# Tuning a minibinder against a DUF4325 domain

A leucine stands in a surface loop of this DUF4325 domain-containing protein, offering a hydrophobic foothold beside a stretch rich in proline and glycine. A 71-residue minibinder approaches this site with an N-terminal loop and two helices.

Target sequence: MKNIEISVAKDFSPAPGGRFKSQGDHSGEEFRDDILRPKLDIAIRENITLICNLDGCLGYPSSFLDESFGQLGREMKKKGIDILKYMTFISKDEPSLVENIQHYIRDN

Starting binder: PPRRPPEGQADPSDLPHILALGELIDRLIREIRAGGAAQEAKKRLLRLSISALRRDVRFVYGKPVEEVLAQ

Structure prediction before any mutation:
Amino acid sequence: MKNIEISVAKDFSPAPGGRFKSQGDHSGEEFRDDILRPKLDIAIRENITLICNLDGCLGYPSSFLDESFGQLGREMKKKGIDILKYMTFISKDEPSLVENIQHYIRDN
Amino acid sequence: PPRRPPEGQADPSDLPHILALGELIDRLIREIRAGGAAQEAKKRLLRLSISALRRDVRFVYGKPVEEVLAQ
């Protein structure tokens, strides 16, 4: 089974915004609901890896990461699922970003 | 754990992101003025960065940039 790859810059936006859809375009809420959750659901169902390429963006607001990766992590934890078992990250532009995202997911 | 403000309220946790966008804009302006390679790519990135900054003021302050500037 082939793993799934997404690129935030190419598949969503090179300029990730803040937390909520109501506050502007390319929000963490939008990314979570439109891209991340559907792809993660497939990866879990098929028992494969979702590869998240984070390179190519202007930067990532903290609220974007918390509302997308963090909130999805919290939602799935309630279902007994650790989403980090189904995700890996590529972040050559900013290697520390991966650790930050993992903290958002795990720090509940 | 990160604070998660109610929708529609200011979220100052993104202020470092706003400042980083400002620094990027500054750098791009200087590089474009200095000349050199990739002028059109830098100009496109500058336009994107300015648009992102205007949008992101709303995320940080919880209201449109025009309202923030009117105060």

All structures and effects on binding here are computed, not measured, and may be mistaken. Each step makes a change to the template, meaning the best design so far, and is judged against it. The changed residue is always the binder's.

## Step 1: p.Leu24Met

Problem. What happens when a branched leucine in the first helix becomes a flexible methionine?

Solution. Predicted affinity holds steady with p.Leu24Met, and the template stays. Leu24 only grazes the target's Leu58, whereas methionine reaches far enough to pack against it. The added contact brings no evident benefit, suggesting that either hydrophobic side chain serves here.

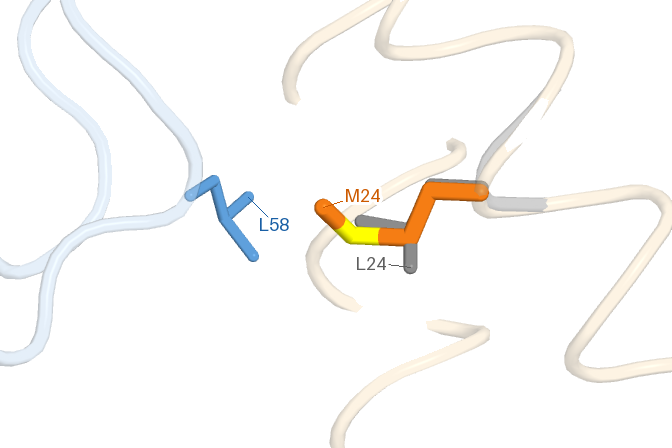
The p.Leu24Met change beside target Leu58, with the old side chain gray, the new one orange and target residues blue. These views use one predicted model apiece and draw its polar contacts as dashes; the text goes by what most predictions agree on, which may be fewer bonds.

## Step 2: p.Ala52Glu

Problem. Can a small alanine in the second helix give way to glutamate?

Solution. With p.Ala52Glu, predicted affinity falls sharply, and the change is dropped. Ala52 lightly touches the target's Ala15 and Leu58, while the glutamate variant cannot be placed reliably on the target. A larger, charged group probably fits badly between these nonpolar neighbours.

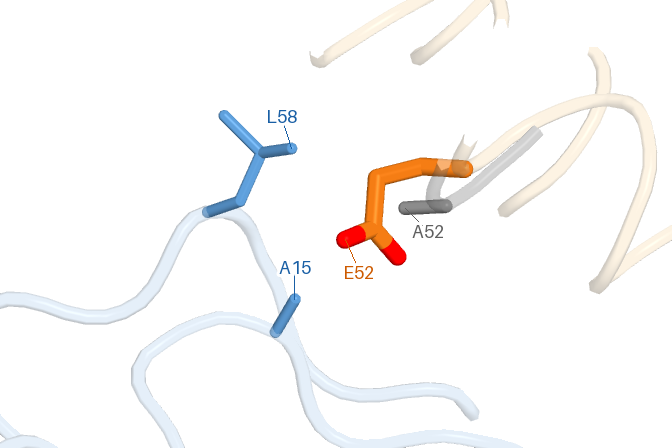
The p.Ala52Glu change with target Ala15 and Leu58.

## Step 3: p.Pro2Ala

Problem. Does it matter whether the loop begins with a proline ring or an alanine at position 2?

Solution. The predicted effect of p.Pro2Ala is neutral, so proline remains. It brushes the target's Asp66 and Tyr104, and alanine makes no lasting contact. This tip of the binder seems to contribute little.

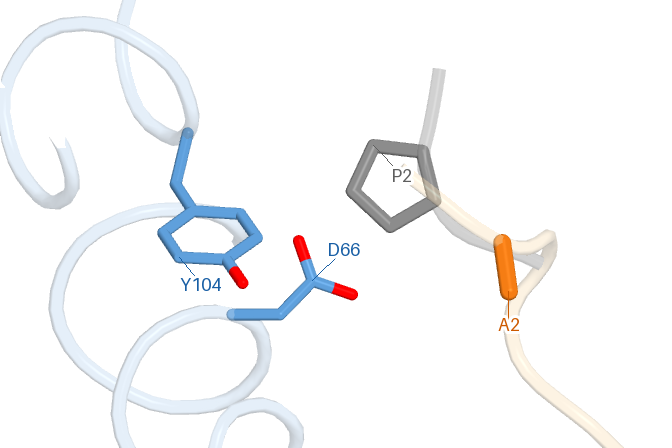
The p.Pro2Ala change with target Asp66 and Tyr104.

## Step 4: p.Asp14Ala

Problem. What follows from removing a carboxylate in the first helix?

Solution. The p.Asp14Ala variant underperforms in silico and is set aside. Asp14 packs against the target's Pro61 and Ser63, hydrogen-bonding to the backbone of Ser62 and Ser63 and to the Ser63 side chain. Alanine merely skims these residues. New contacts, from the binder's Ser13 backbone to target Ser62 and from its Phe59 to target Pro61, do not compensate. A carboxylate likely suits the exposed backbone NH groups where this target helix begins.

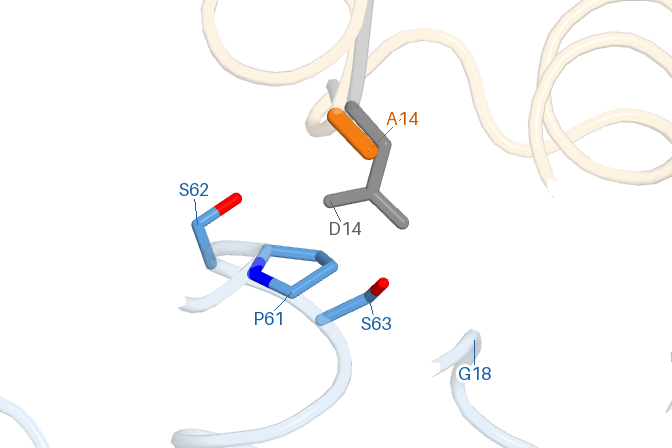
The p.Asp14Ala change with target Pro61, Ser62 and Ser63.

## Step 5: p.Asp14Arg

Problem. How does a long, positively charged side chain fare at the same position?

Solution. The predicted effect of p.Asp14Arg is strongly negative, and aspartate stays. The hydrogen bonds to the target's Ser62 and Ser63 give way to a complex with no dependable arrangement. Arginine, like alanine, cannot accept those bonds, and it probably adds crowding and an unsuitable charge.

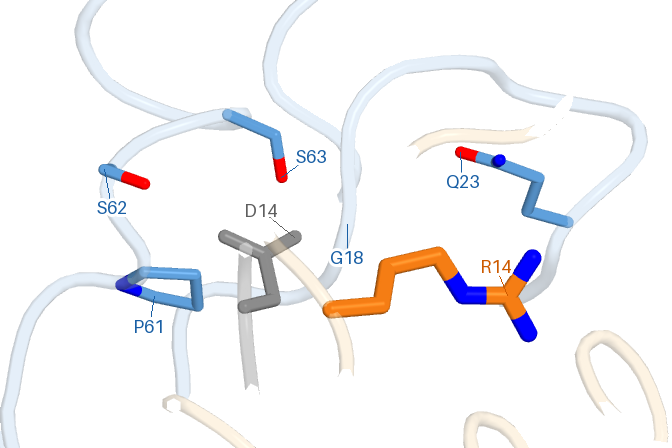
The p.Asp14Arg change with target Gln23, Pro61, Ser62 and Ser63.

## Step 6: p.Arg58Gln

Problem. What if an arginine in the second helix becomes a neutral glutamine?

Solution. In silico, p.Arg58Gln performs on a par with the template, which is retained. The binder's Arg58 rests against target Gln23. Glutamine scarcely reaches that residue, though the backbone of the binder's Phe59 gains a hydrogen bond to it. Positive charge appears dispensable here.

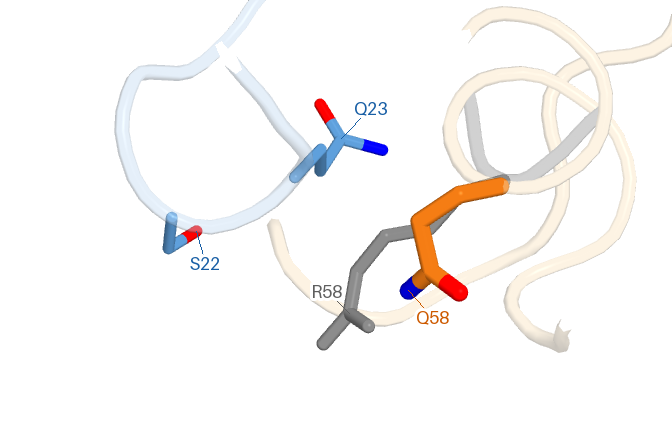
The p.Arg58Gln change with target Ser22 and Gln23.

## Step 7: p.Glu7Arg

Problem. How does reversing a charge in the binder's loop affect the design?

Solution. Predicted affinity hardly moves with p.Glu7Arg, and the change is not adopted. Glu7 packs against the target's Phe20 and hydrogen-bonds to Ser22, but lies near the like-charged Glu29. Arginine keeps the packing, loses the hydrogen bond and forms a salt bridge with Glu29. Gain and loss may cancel, or both may count for little in a mobile loop.

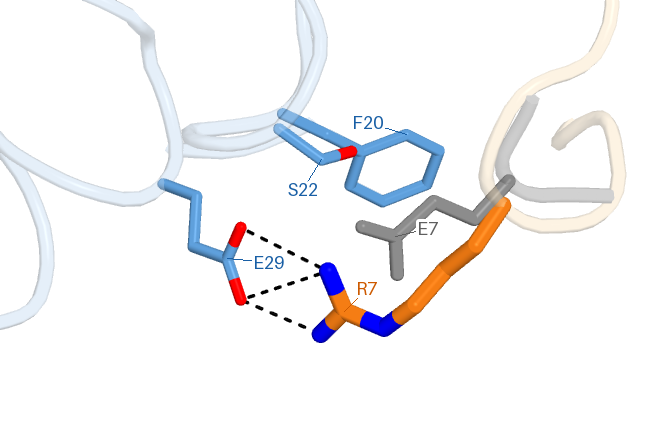
The p.Glu7Arg change with target Phe20, Ser22 and Glu29.

## Step 8: p.Arg58Lys

Problem. Is one basic side chain as good as another at binder position 58?

Solution. The p.Arg58Lys change makes no appreciable predicted difference, leaving the template intact. Lysine lies against the target's Gln23 just as arginine does. Together with the glutamine result, this points to a position that tolerates various long, polar side chains.

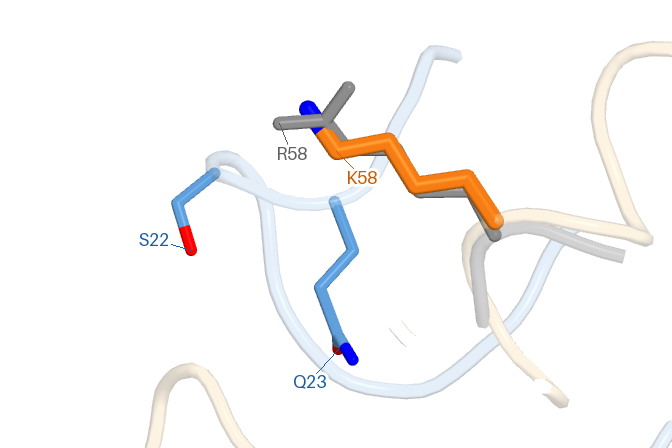
The p.Arg58Lys change with target Ser22 and Gln23.

## Step 9: p.Ser49Lys

Problem. What does lysine do in place of a short serine in the second helix?

Solution. Predicted affinity falls with p.Ser49Lys, so serine is kept. Ser49 is only just in contact with the target's Leu58, and lysine packs against it. However, the binder's Leu21 and Leu45 lose their packing on Leu58, and its Leu48 comes off target Pro14. The longer side chain seems to win its contact by displacing better hydrophobic partners.

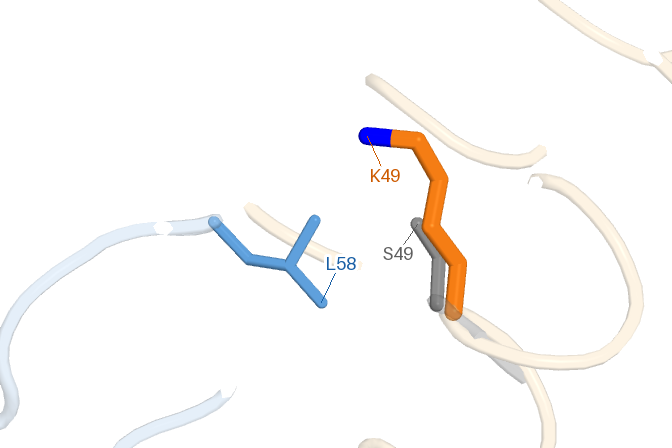
The p.Ser49Lys change with target Leu58.

## Step 10: p.Phe59Arg

Problem. What happens when an aromatic ring in the second helix is exchanged for arginine?

Solution. The p.Phe59Arg variant outperforms in silico and becomes the template. Phe59 lies across the target's Gly17, Gly18, Gln23, Gly24 and Ser27, while arginine packs only against Gly18 and Gln23. The contacts alone do not explain the gain. Possibly a flexible, charged side chain suits this polar, backbone-rich surface better than a rigid ring.

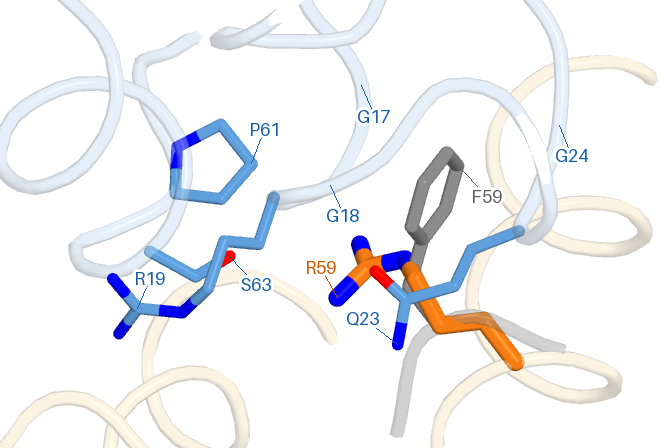
The p.Phe59Arg change with target Gly17, Gly18, Gln23 and Gly24.

## Step 11: p.Pro5Ser

Problem. How does the design respond when a rigid loop proline becomes serine?

Solution. Predicted affinity rises with p.Pro5Ser, which joins p.Phe59Arg in the template. Pro5 packs against the target's Arg19, whereas serine just brushes Phe20. The neighbouring binder residue Arg4 is no longer close to the like-charged target residues Arg19 and Arg32, though it also gives up a salt bridge with Glu67. A freer loop may help by relieving that repulsion.

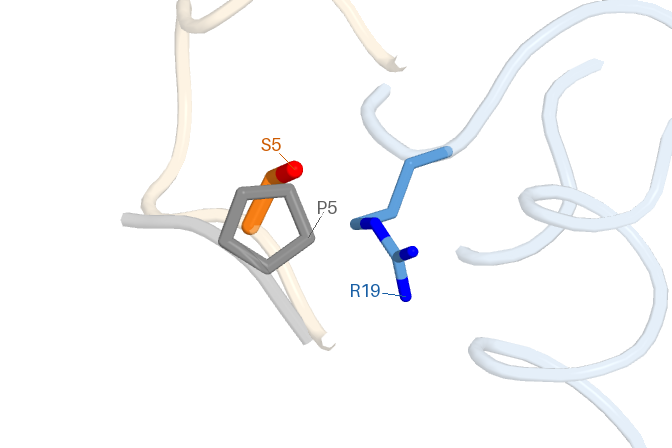
The p.Pro5Ser change with target Arg19.

## Step 12: p.Leu48Ala

Problem. What comes of trimming a leucine in the second helix to alanine?

Solution. The predicted effect is negative, and p.Leu48Ala is discarded. Leu48 packs against the target's Pro14, Ala15 and Leu58. Alanine retains only a faint touch on Leu58, and the binder's Leu21 loses its packing there too. The smaller side chain probably leaves a gap in the hydrophobic cluster.

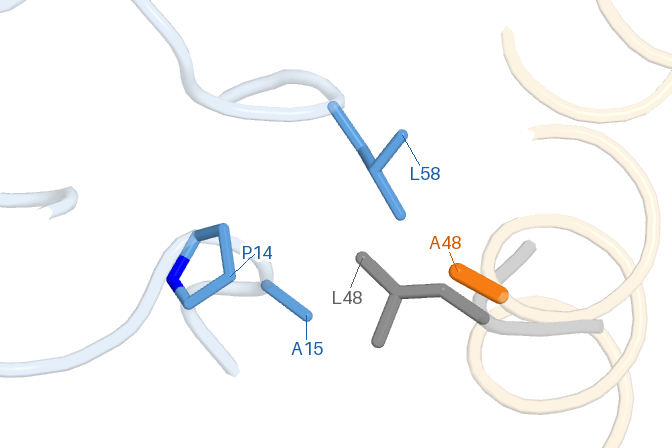
The p.Leu48Ala change with target Pro14, Ala15 and Leu58.

## Step 13: p.Leu48Phe

Problem. And if that leucine grows into a phenylalanine?

Solution. The p.Leu48Phe variant underperforms by a wide margin in silico, so leucine stays. The ring still meets the target's Pro14, Ala15 and Leu58. Elsewhere, the binder's Leu45 loses its packing on Leu58, while its Asp14 and Arg55 gain packing on target Ser63 and Ala15 respectively. These modest shifts hardly account for so large a decline. With alanine also disfavoured, the space probably calls for leucine's size and shape.

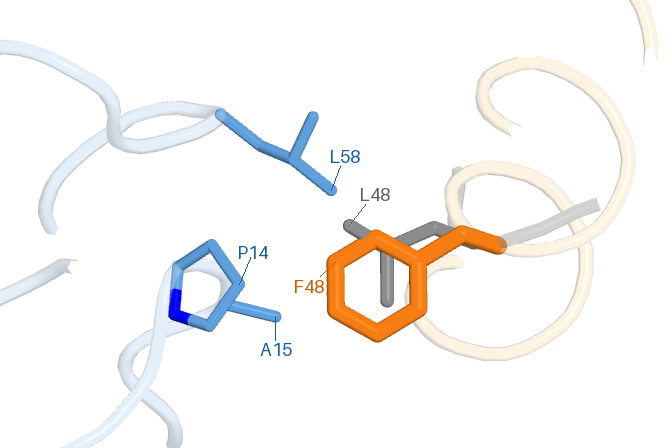
The p.Leu48Phe change with target Pro14, Ala15 and Leu58.

## Step 14: p.Gly8Ser

Problem. What is the effect of giving a loop glycine a small side chain?

Solution. With p.Gly8Ser, predicted affinity falls, and the template is unchanged. Gly8 skims the target's Phe20 and Gln23, and serine makes a hydrogen bond to Gln23 through its own backbone. Yet the binder's Arg4 returns to the vicinity of target Arg19, and its Leu48 loses packing on target Ala15. Glycine may permit a loop shape that keeps the arginines apart.

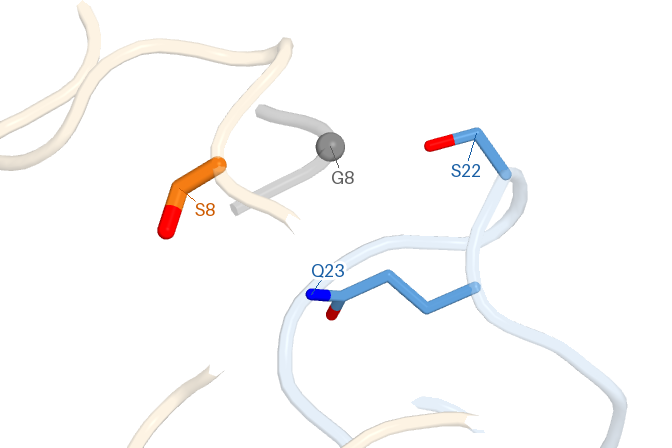
The p.Gly8Ser change with target Ser22 and Gln23.

## Step 15: p.Leu45Ile

Problem. Does moving the branch point of a leucine in the second helix matter?

Solution. Predicted affinity is essentially unchanged by p.Leu45Ile, and the change is not carried forward. Leu45 packs against the target's Leu58, which isoleucine only grazes. This part of the cluster appears to tolerate a looser hydrophobic fit.

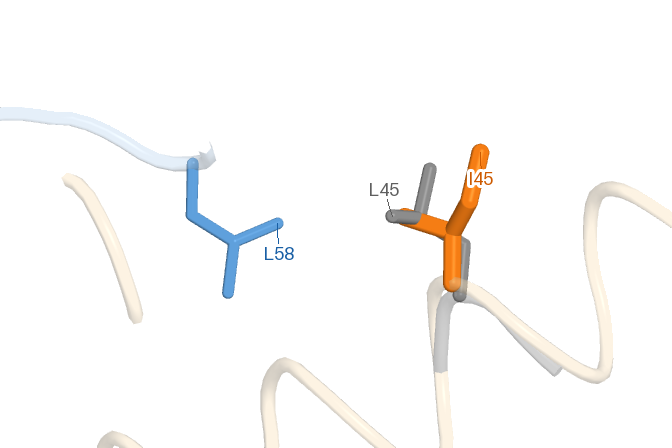
The p.Leu45Ile change with target Leu58.

## Step 16: p.Arg59Gln

Problem. How does glutamine compare with the arginine now at binder position 59?

Solution. The p.Arg59Gln change has a negative predicted effect, and arginine remains. Glutamine preserves the packing against the target's Gly18 and Gln23, adding hydrogen bonds to the Gly18 backbone and to Gln23. The binder's His17 also gains packing on target Tyr60. These contacts do not explain the decline. Since arginine outperforms both phenylalanine and glutamine in silico, its charge or reach may matter more than polarity alone.

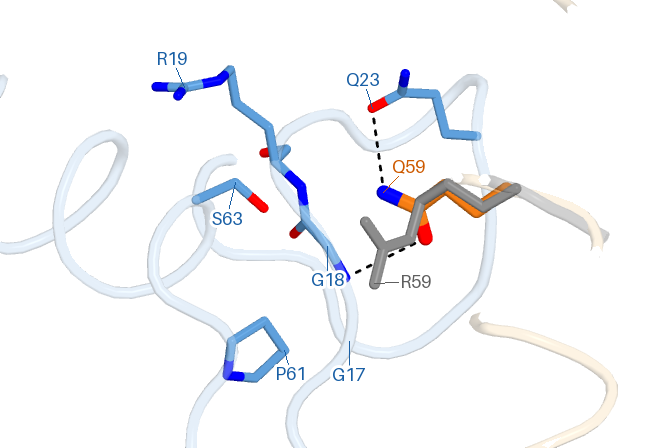
The p.Arg59Gln change with target Gly18 and Gln23.

## Step 17: p.Ala52Gly

Problem. What happens if position 52 has no side chain at all?

Solution. Predicted affinity falls steeply with p.Ala52Gly, and alanine is retained. Its light touch on the target's Ala15 and Leu58 disappears, leaving glycine without a stable contact. The methyl group may fill a tight space while also steadying the helix, which glycine tends to weaken. A tight, nonpolar space would fit the glutamate result too.

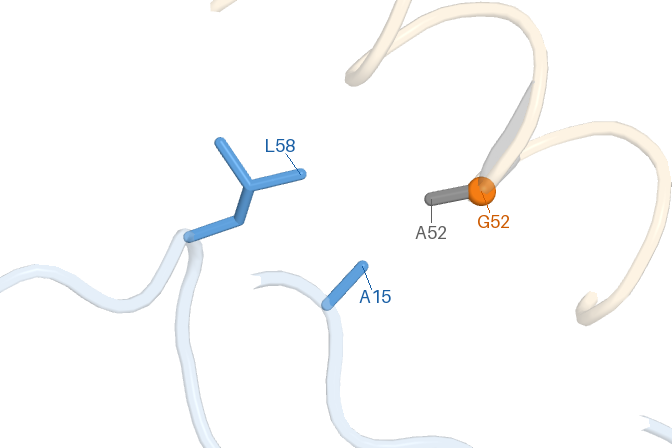
The p.Ala52Gly change with target Ala15 and Leu58.

## Step 18: p.Arg55Asn

Problem. Can a shorter polar residue stand in for the arginine at position 55 of the second helix?

Solution. The predicted effect of p.Arg55Asn is large and negative, so the template stands. Arg55 hydrogen-bonds to the backbone of the target's Ala15, Pro16 and Asp25, while asparagine holds no persistent contact. A new hydrogen bond from the binder's Ser13 backbone to target Ser62, and packing of its His17 on target Tyr60, do not make up for this. Arginine's reach and fan of donors likely suit these backbone carbonyls.

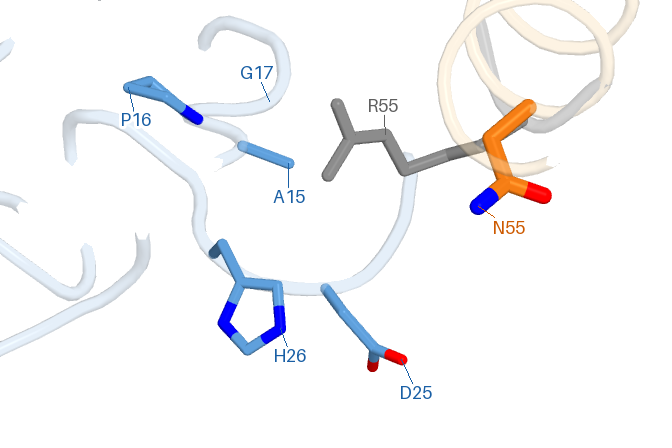
The p.Arg55Asn change with target Ala15, Pro16 and Asp25.

## The resulting design

The best design carries p.Pro5Ser + p.Phe59Arg. It far outperforms the starting binder in silico, and its interface is modelled with confidence.

Final binder: PPRRSPEGQADPSDLPHILALGELIDRLIREIRAGGAAQEAKKRLLRLSISALRRDVRRVYGKPVEEVLAQ

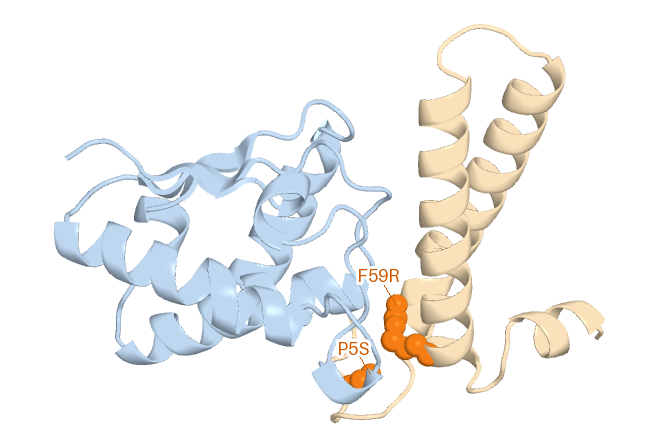
The whole final complex, with the target pale blue, the binder pale orange and the side chains that differ from the start shown as orange spheres.

## What this target wants from a binder

The predictions favour a closely fitted hydrophobic cluster around the target's Leu58, made from the binder's Leu21, Leu45 and Leu48. Position 48, which also covers target Pro14 and Ala15, does best with leucine, and position 52 with alanine. Positions 24 and 45 accept similar hydrophobic residues.

They also favour polar anchors on the target's backbone: the binder's Asp14 at target Ser62 and Ser63, and its Arg55 at target Ala15, Pro16 and Asp25. Arginine is the preferred residue tried at binder position 59, against target Gly18 and Gln23. Further contacts, untested by any change, join binder His17 to target Gly59 and Pro61, binder Asp11 to target Arg19 and Ser63, and the binder's Gln9 backbone to target Gln23.

In the binder's loop, the predictions favour Ser5 and Gly8, possibly because they keep Arg4 away from the target's Arg19. Binder positions 2, 7 and 58 tolerate the changes tried. The changes predicted to be best avoided are removing either polar anchor, shrinking or enlarging residues 48 and 52, and crowding the leucine cluster with lysine at position 49.